# Minibinder variants against killer suppression protein HigA

The target was killer suppression protein HigA from Streptomycetaceae.

Target sequence: MDVWYADRKLRKICESEKDLRRTYGAPLAGKVGQRLRALEAAETLEDMRPPALGRCHELTGDREGCLSLHLNANWRLIFSPTEFAEDEQGGLDWSSVTSVTIEGIEDYH

Starting binder: EYEEMEAVLDEMPPEERAELRRYIALYRRYGPKTPEGQRADREAMLVYYRWLLEQRKAERRRRARQRQ

Co-folded model of the target and the binder:
Amino acid sequence: MDVWYADRKLRKICESEKDLRRTYGAPLAGKVGQRLRALEAAETLEDMRPPALGRCHELTGDREGCLSLHLNANWRLIFSPTEFAEDEQGGLDWSSVTSVTIEGIEDYH
Amino acid sequence: EYEEMEAVLDEMPPEERAELRRYIALYRRYGPKTPEGQRADREAMLVYYRWLLEQRKAERRRRARQRQ
């Protein structure tokens, strides 16, 4: 898929292995890199369902409209569909999503 | 996430299965805070995704044939 970033600082960090390691440490940086490569390799968001790793799922409440990928026990990669269609139930049609926007990398302690 | 990889081990070719098992064992022995454990985790993910992407290609080829 096409991968976009919510802001320039986030893009700079995520596009540099060195900046990822400096910002998050080597283990978390490796997971972020893997998740970003998985998003790029996917044809649509549907490819992020199992057996893909990261327990990709839609968020609710304050983060409705976003999705989460698991990085470790505490950290998540948060992103949103850049454009999408609804299914017949009015929910997100994952097979319609070909572009995503990375919103952030968050600690969920 | 290792549980998810382990669930599909028997579907993998024998060489890839053995390689993935080896990296999972190394990760479990050294842990996430050591360079050895971090390398093992990265290698496990590379083996797993190499297999997964081949499965996706094969499925797309099967679906394309069924439409002809």

Every structure, gain, loss and neutral result described here was computed, not measured.

## Round 1: M45V

M45V gave a predicted loss. Met45, on binder helix 3, had rested against target Gln34 and Leu53, whereas the valine variant could not be placed reliably. The shorter side chain may have failed to reach that surface in this setting. The starting design remained the incumbent.

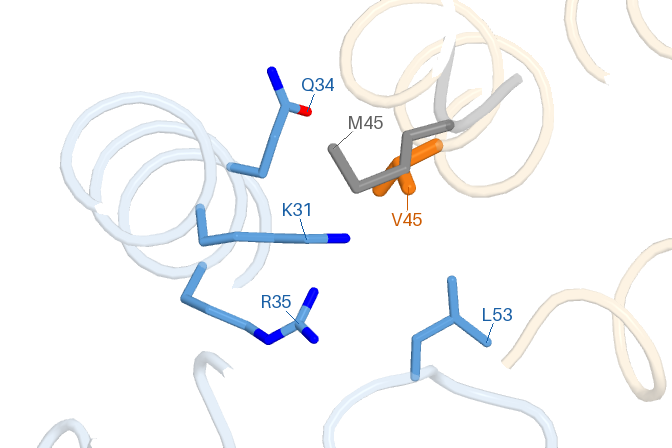
M45V near target Lys31, Gln34, Arg35 and Leu53, with the old side chain gray, the new one orange and target residues blue. The close-ups each come from a single predicted structure, whose polar contacts are dashed; the text counts only contacts that most of the models share.

## Round 2: R42S+Y49T

The calculation favored R42S+Y49T, and the pair entered the incumbent. On helix 3, Arg42 had made no lasting contact, and Ser42 only grazed target Gly30. Tyr49 had lain against target Ala38 and Leu53, hydrogen-bonding to the latter's backbone. Thr49 kept the Ala38 contact and bonded to target Gln34 instead.

Binder Leu46 now met target Arg37, and the binder's own Leu53 met target Ala41 and Asp47, while binder Met5 left target Leu53. Smaller side chains may have let the helix settle closer, but neither swap could be credited alone.

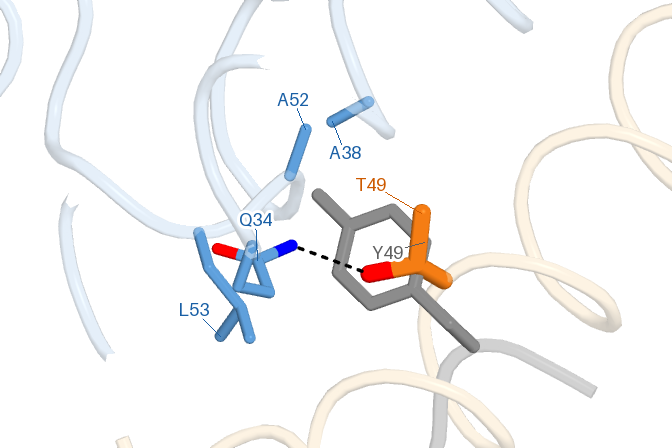
Y49T beside target Gln34, Ala38, Ala52 and Leu53.

## Round 3: K33D

K33D was predicted to be advantageous and was carried forward. Neither lysine nor aspartate at this binder loop position touched the target consistently, so contacts did not explain the gain. Reversing the charge might have steadied the loop or improved longer-range electrostatics.

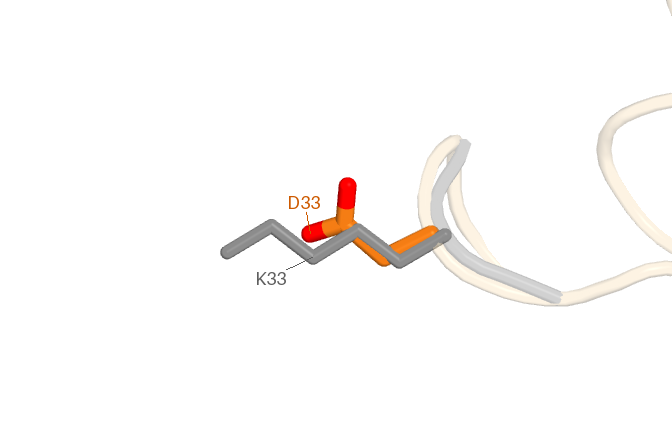
K33D on the binder, with no target residue near enough to be drawn.

## Round 4: S42Q+M45N

Predicted binding was essentially unchanged by S42Q+M45N, so the incumbent stayed. Gln42 lay against target Gly30 and Gln34, reaching further than serine. Asn45 kept methionine's contacts with target Gln34 and Leu53 but not Lys31. Binder Asp41 replaced Thr49 as the hydrogen-bond partner of Gln34. Lengthening one side chain may have offset shortening the other.

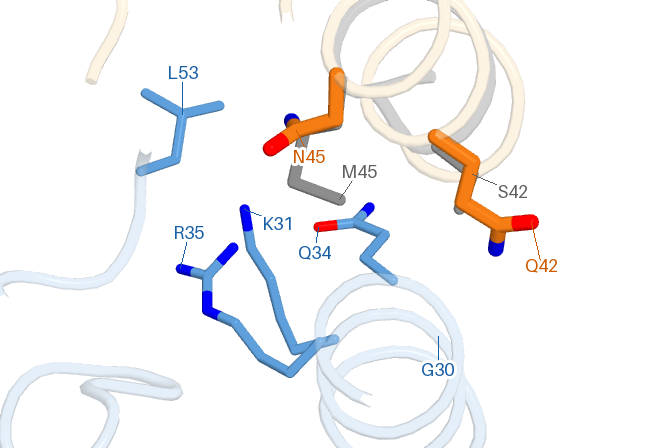
S42Q+M45N with target Gly30, Lys31, Gln34, Arg35 and Leu53.

## Round 5: M45W

M45W produced a large predicted loss and was dropped. Methionine had fitted among target Lys31, Gln34 and Leu53, but tryptophan yielded no dependable bound arrangement. Its rigid indole was probably too bulky for a space that a flexible chain could occupy.

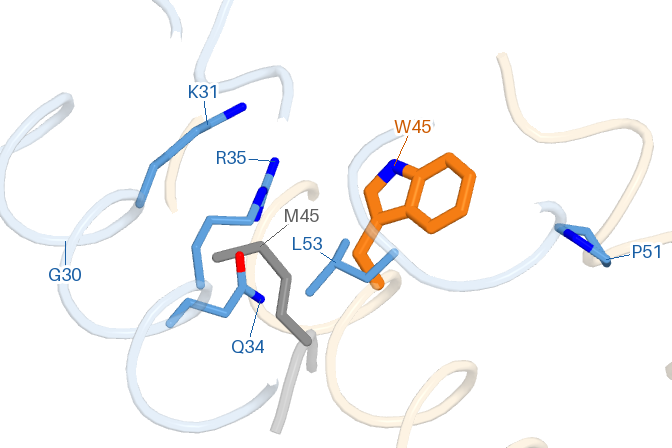
M45W among target residues including Lys31, Gln34 and Leu53.

## Round 6: D41E

D41E was expected to hurt, and the incumbent kept Asp41. Both acids formed a salt bridge from helix 3 to target Lys31, so the contacts left the difference unexplained. Glutamate's extra methylene may have added flexibility that had to be given up to make the same pairing.

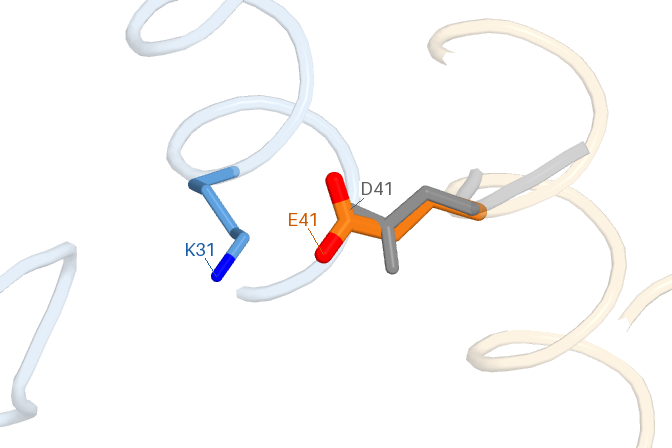
D41E next to target Lys31.

## Round 7: Q38L+Y48M

Q38L+Y48M was strongly disfavored by the calculation and was set aside. Binder Gln38 had leaned on target Pro27, while Tyr48 had covered target Leu53 and hydrogen-bonded to the backbone of target Pro51. The variant had no convincing position on the target. Methionine lacks both the ring and the hydroxyl of tyrosine, a plausible cause, although the swap at position 38 could equally have been responsible.

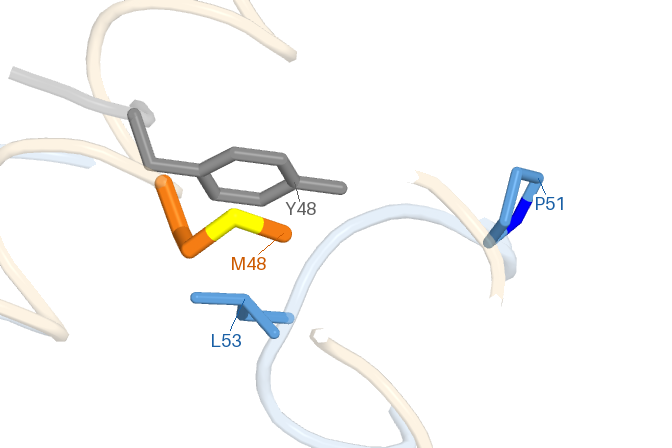
Y48M beside target Pro51 and Leu53.

## Round 8: L52H

L52H was predicted to be tolerated, without displacing the incumbent. Histidine preserved leucine's packing from helix 3 against target Pro51 and Ala52 and added a hydrogen bond to the backbone of target Asp47.

Binder Arg56 meanwhile exchanged its backbone bonds with target Asp47 and Arg49 for a salt bridge to Asp47. Binder Met5 regained target Leu53, and binder Leu53 lost target Ala42. These changes appeared to cancel out.

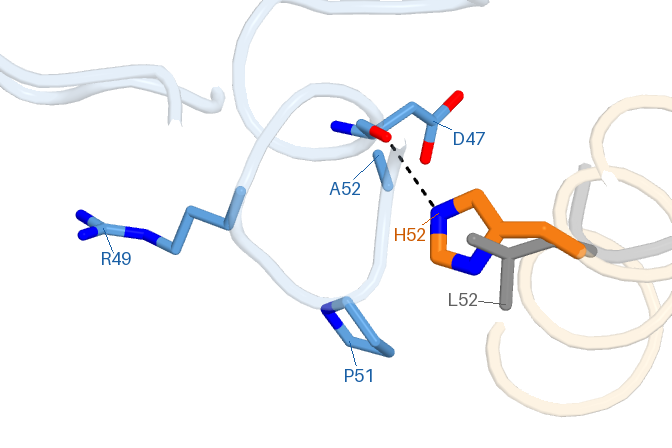
L52H with target Asp47, Arg49, Pro51 and Ala52.

## Round 9: M45V

M45V improved predicted binding and joined the incumbent. Valine retained methionine's contacts with target Gln34 and Leu53 while giving up Lys31. Binder Asp41 and Ser42 gained hydrogen bonds to Gln34 as Thr49 lost its own, and Ser42 also packed against that glutamine.

The same swap had been disfavored in round 1, before R42S, Y49T and K33D were present. With smaller neighbors at positions 42 and 49, a compact valine may have allowed the helix to close around Gln34. The value of this side chain evidently depended on the rest of the binder.

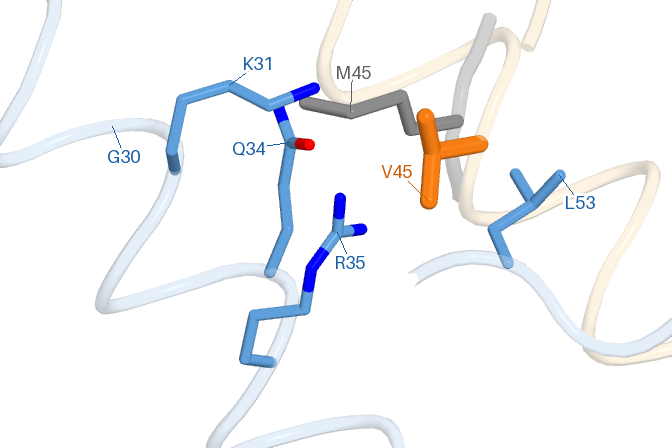
M45V with target Gly30, Lys31, Gln34, Arg35 and Leu53.

## Round 10: M5F

A predicted loss followed M5F, so Met5 was retained. Both side chains reached from helix 1 to target Leu53, and binder Glu4 also touched that leucine in the variant. The contacts did not account for the loss, though a stiff phenyl ring may have fitted less comfortably than methionine.

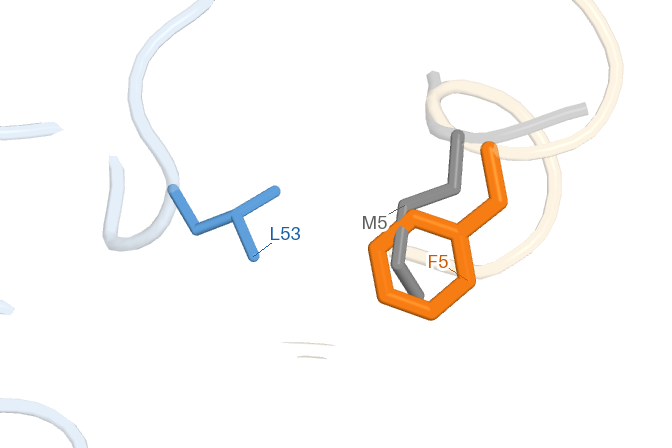
M5F next to target Leu53.

## Round 11: L52P

L52P was predicted to be severely damaging and was discarded. Leu52 had sat against target Pro51 and Ala52, but no trustworthy complex emerged with proline. Having no backbone amide hydrogen, proline probably disrupted helix 3, which carried most of the interface.

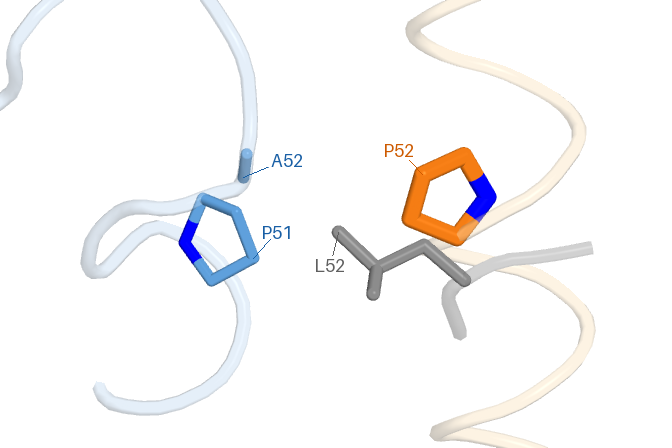
L52P beside target Pro51 and Ala52.

## Round 12: R56E

R56E sharply reduced predicted binding and was not kept. From helix 3, Arg56 had hydrogen-bonded to the backbone of target Asp47, Arg49 and Pro50 while lying against Asp47. The glutamate variant could not be positioned with confidence. A carboxylate cannot donate hydrogen bonds to backbone carbonyls, and it was probably repelled by Asp47 as well.

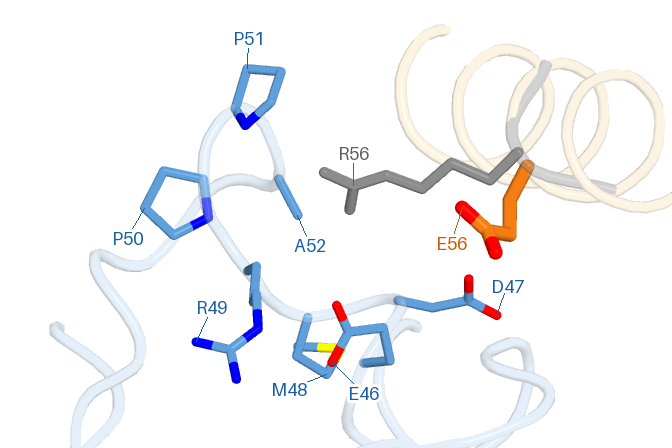
R56E laid onto the earlier design's pose, near target residues including Asp47, Arg49 and Pro50.

## Round 13: R56W+R60Y

The calculation heavily disfavored R56W+R60Y, and both arginines stayed. One helical turn beyond Arg56 and its backbone bonds, binder Arg60 had formed salt bridges with target Glu43 and Asp47. With aromatic replacements, the binding mode became uncertain. Losing positive charge opposite this acidic patch was a likely cause, though the effects of the swaps were not separated.

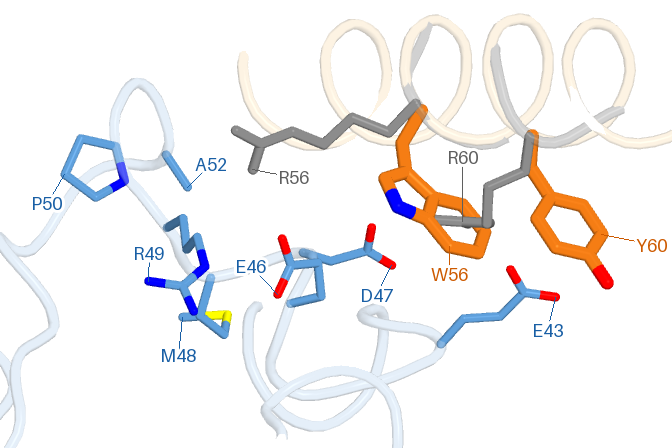
R56W+R60Y overlaid on the earlier design's pose, with target residues including Glu43, Asp47, Arg49 and Pro50.

## Round 14: Q38M

Q38M was expected to hurt considerably, leaving the incumbent in place. Methionine contacted target Ala26 and Pro27 just as glutamine had. Further along helix 3, however, binder Ser42, Thr49 and Arg60 lost their packing against target Gln34, Ala38 and Glu43, respectively. A nonpolar residue here may have shifted the helix, which would also be consistent with the leucine variant in round 7.

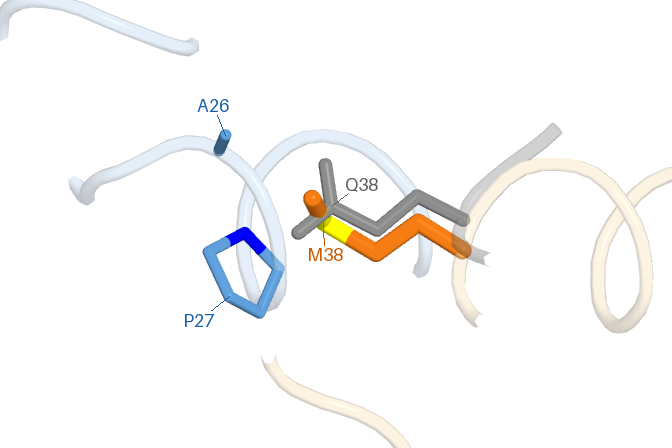
Q38M beside target Ala26 and Pro27.

## Round 15: V45L

V45L brought a large predicted loss, and valine was retained. Leucine still met target Gln34 and Leu53, but binder Asp41 and Ser42 lost their hydrogen bonds to Gln34, and Ser42 its packing there. The bond from binder Thr49 to Gln34 returned, as did the contact of binder Leu46 with target Arg37. Leucine, longer than valine and less adaptable than methionine, seemed to undo the arrangement seen in round 9.

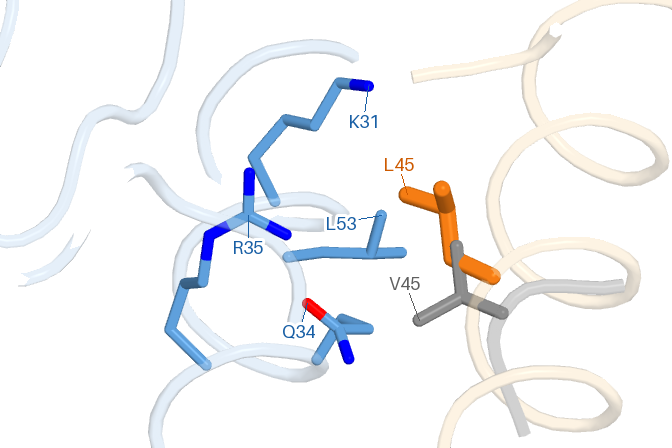
V45L with target Lys31, Gln34, Arg35 and Leu53.

## Round 16: E1R

With E1R, predicted binding was greatly reduced, so the swap was dropped. The binder's N-terminal Glu1 had formed salt bridges with target Lys31 and Arg35 and touched target Leu53. Arginine gave no reliable placement, probably because it turned attraction to this basic patch into repulsion.

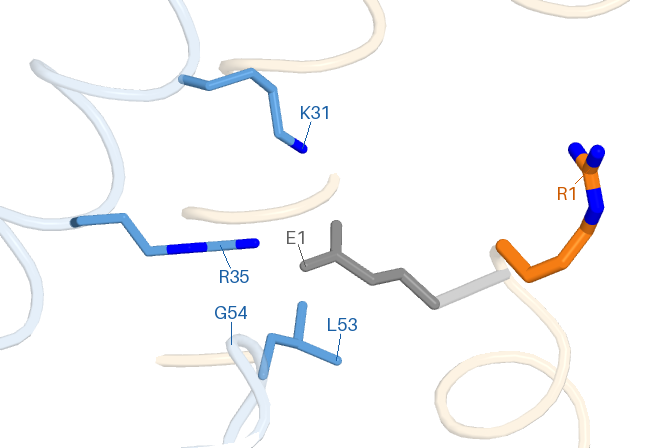
E1R superposed on the earlier design's pose, near target Lys31, Arg35, Leu53 and Gly54.

## Round 17: D41Y

D41Y was predicted to be highly damaging, and the incumbent stood. Asp41 had paired with target Lys31 and hydrogen-bonded to target Gln34, whereas the tyrosine variant had no well-defined complex. Together with round 6, this suggested that the position needed both negative charge and a short side chain.

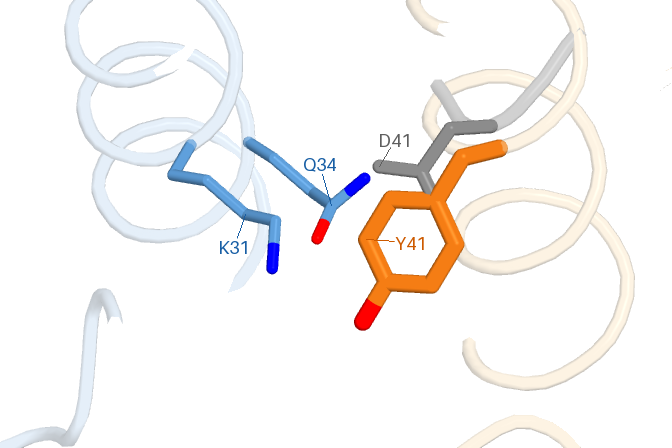
D41Y beside target Lys31 and Gln34.

## The best design and what the target favored

The best design carried K33D+R42S+M45V+Y49T. It showed a large predicted gain over the start, and its interface was modelled with confidence.

Final binder: EYEEMEAVLDEMPPEERAELRRYIALYRRYGPDTPEGQRADSEAVLVYTRWLLEQRKAERRRRARQRQ

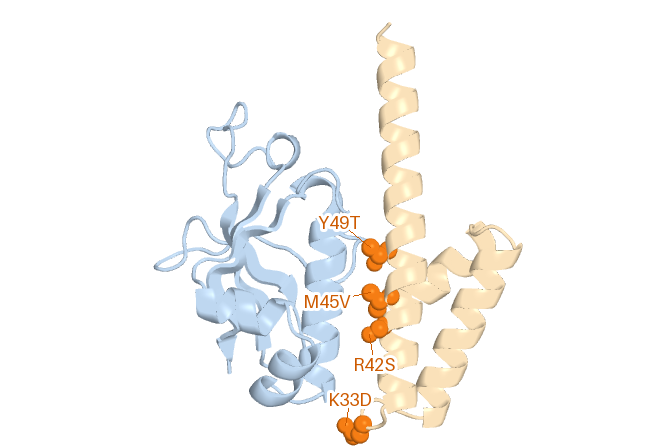
The whole final complex, with the target pale blue, the binder pale orange and the side chains that differ from the start as orange spheres.

The predictions favored an interface carried by binder helix 3, with charges matched to the target. Acidic Glu1 and the short Asp41 suited the basic patch of target Lys31 and Arg35. At the other end, binder Arg56 supplied hydrogen bonds to the backbone of target Asp47, Arg49 and Pro50, while Arg60 paired with target Glu43 and Asp47.

Between those patches, the calculation preferred the small Ser42, Val45 and Thr49 in combination, facing target Gln34 and Ala38. Binder Met5, Tyr48 and Leu52 covered the target loop from Pro51 to Leu53, with histidine tolerated at position 52. Polar Gln38 was preferred beside target Pro27, and Asp33 was favored without any steady contact.

The predictions argued against reversing the charge at binder positions 1 or 56, replacing both interface arginines with aromatics, or putting proline in the contact helix. They also disfavored phenylalanine at 5, methionine at 38, glutamate or tyrosine at 41, and leucine or tryptophan at 45.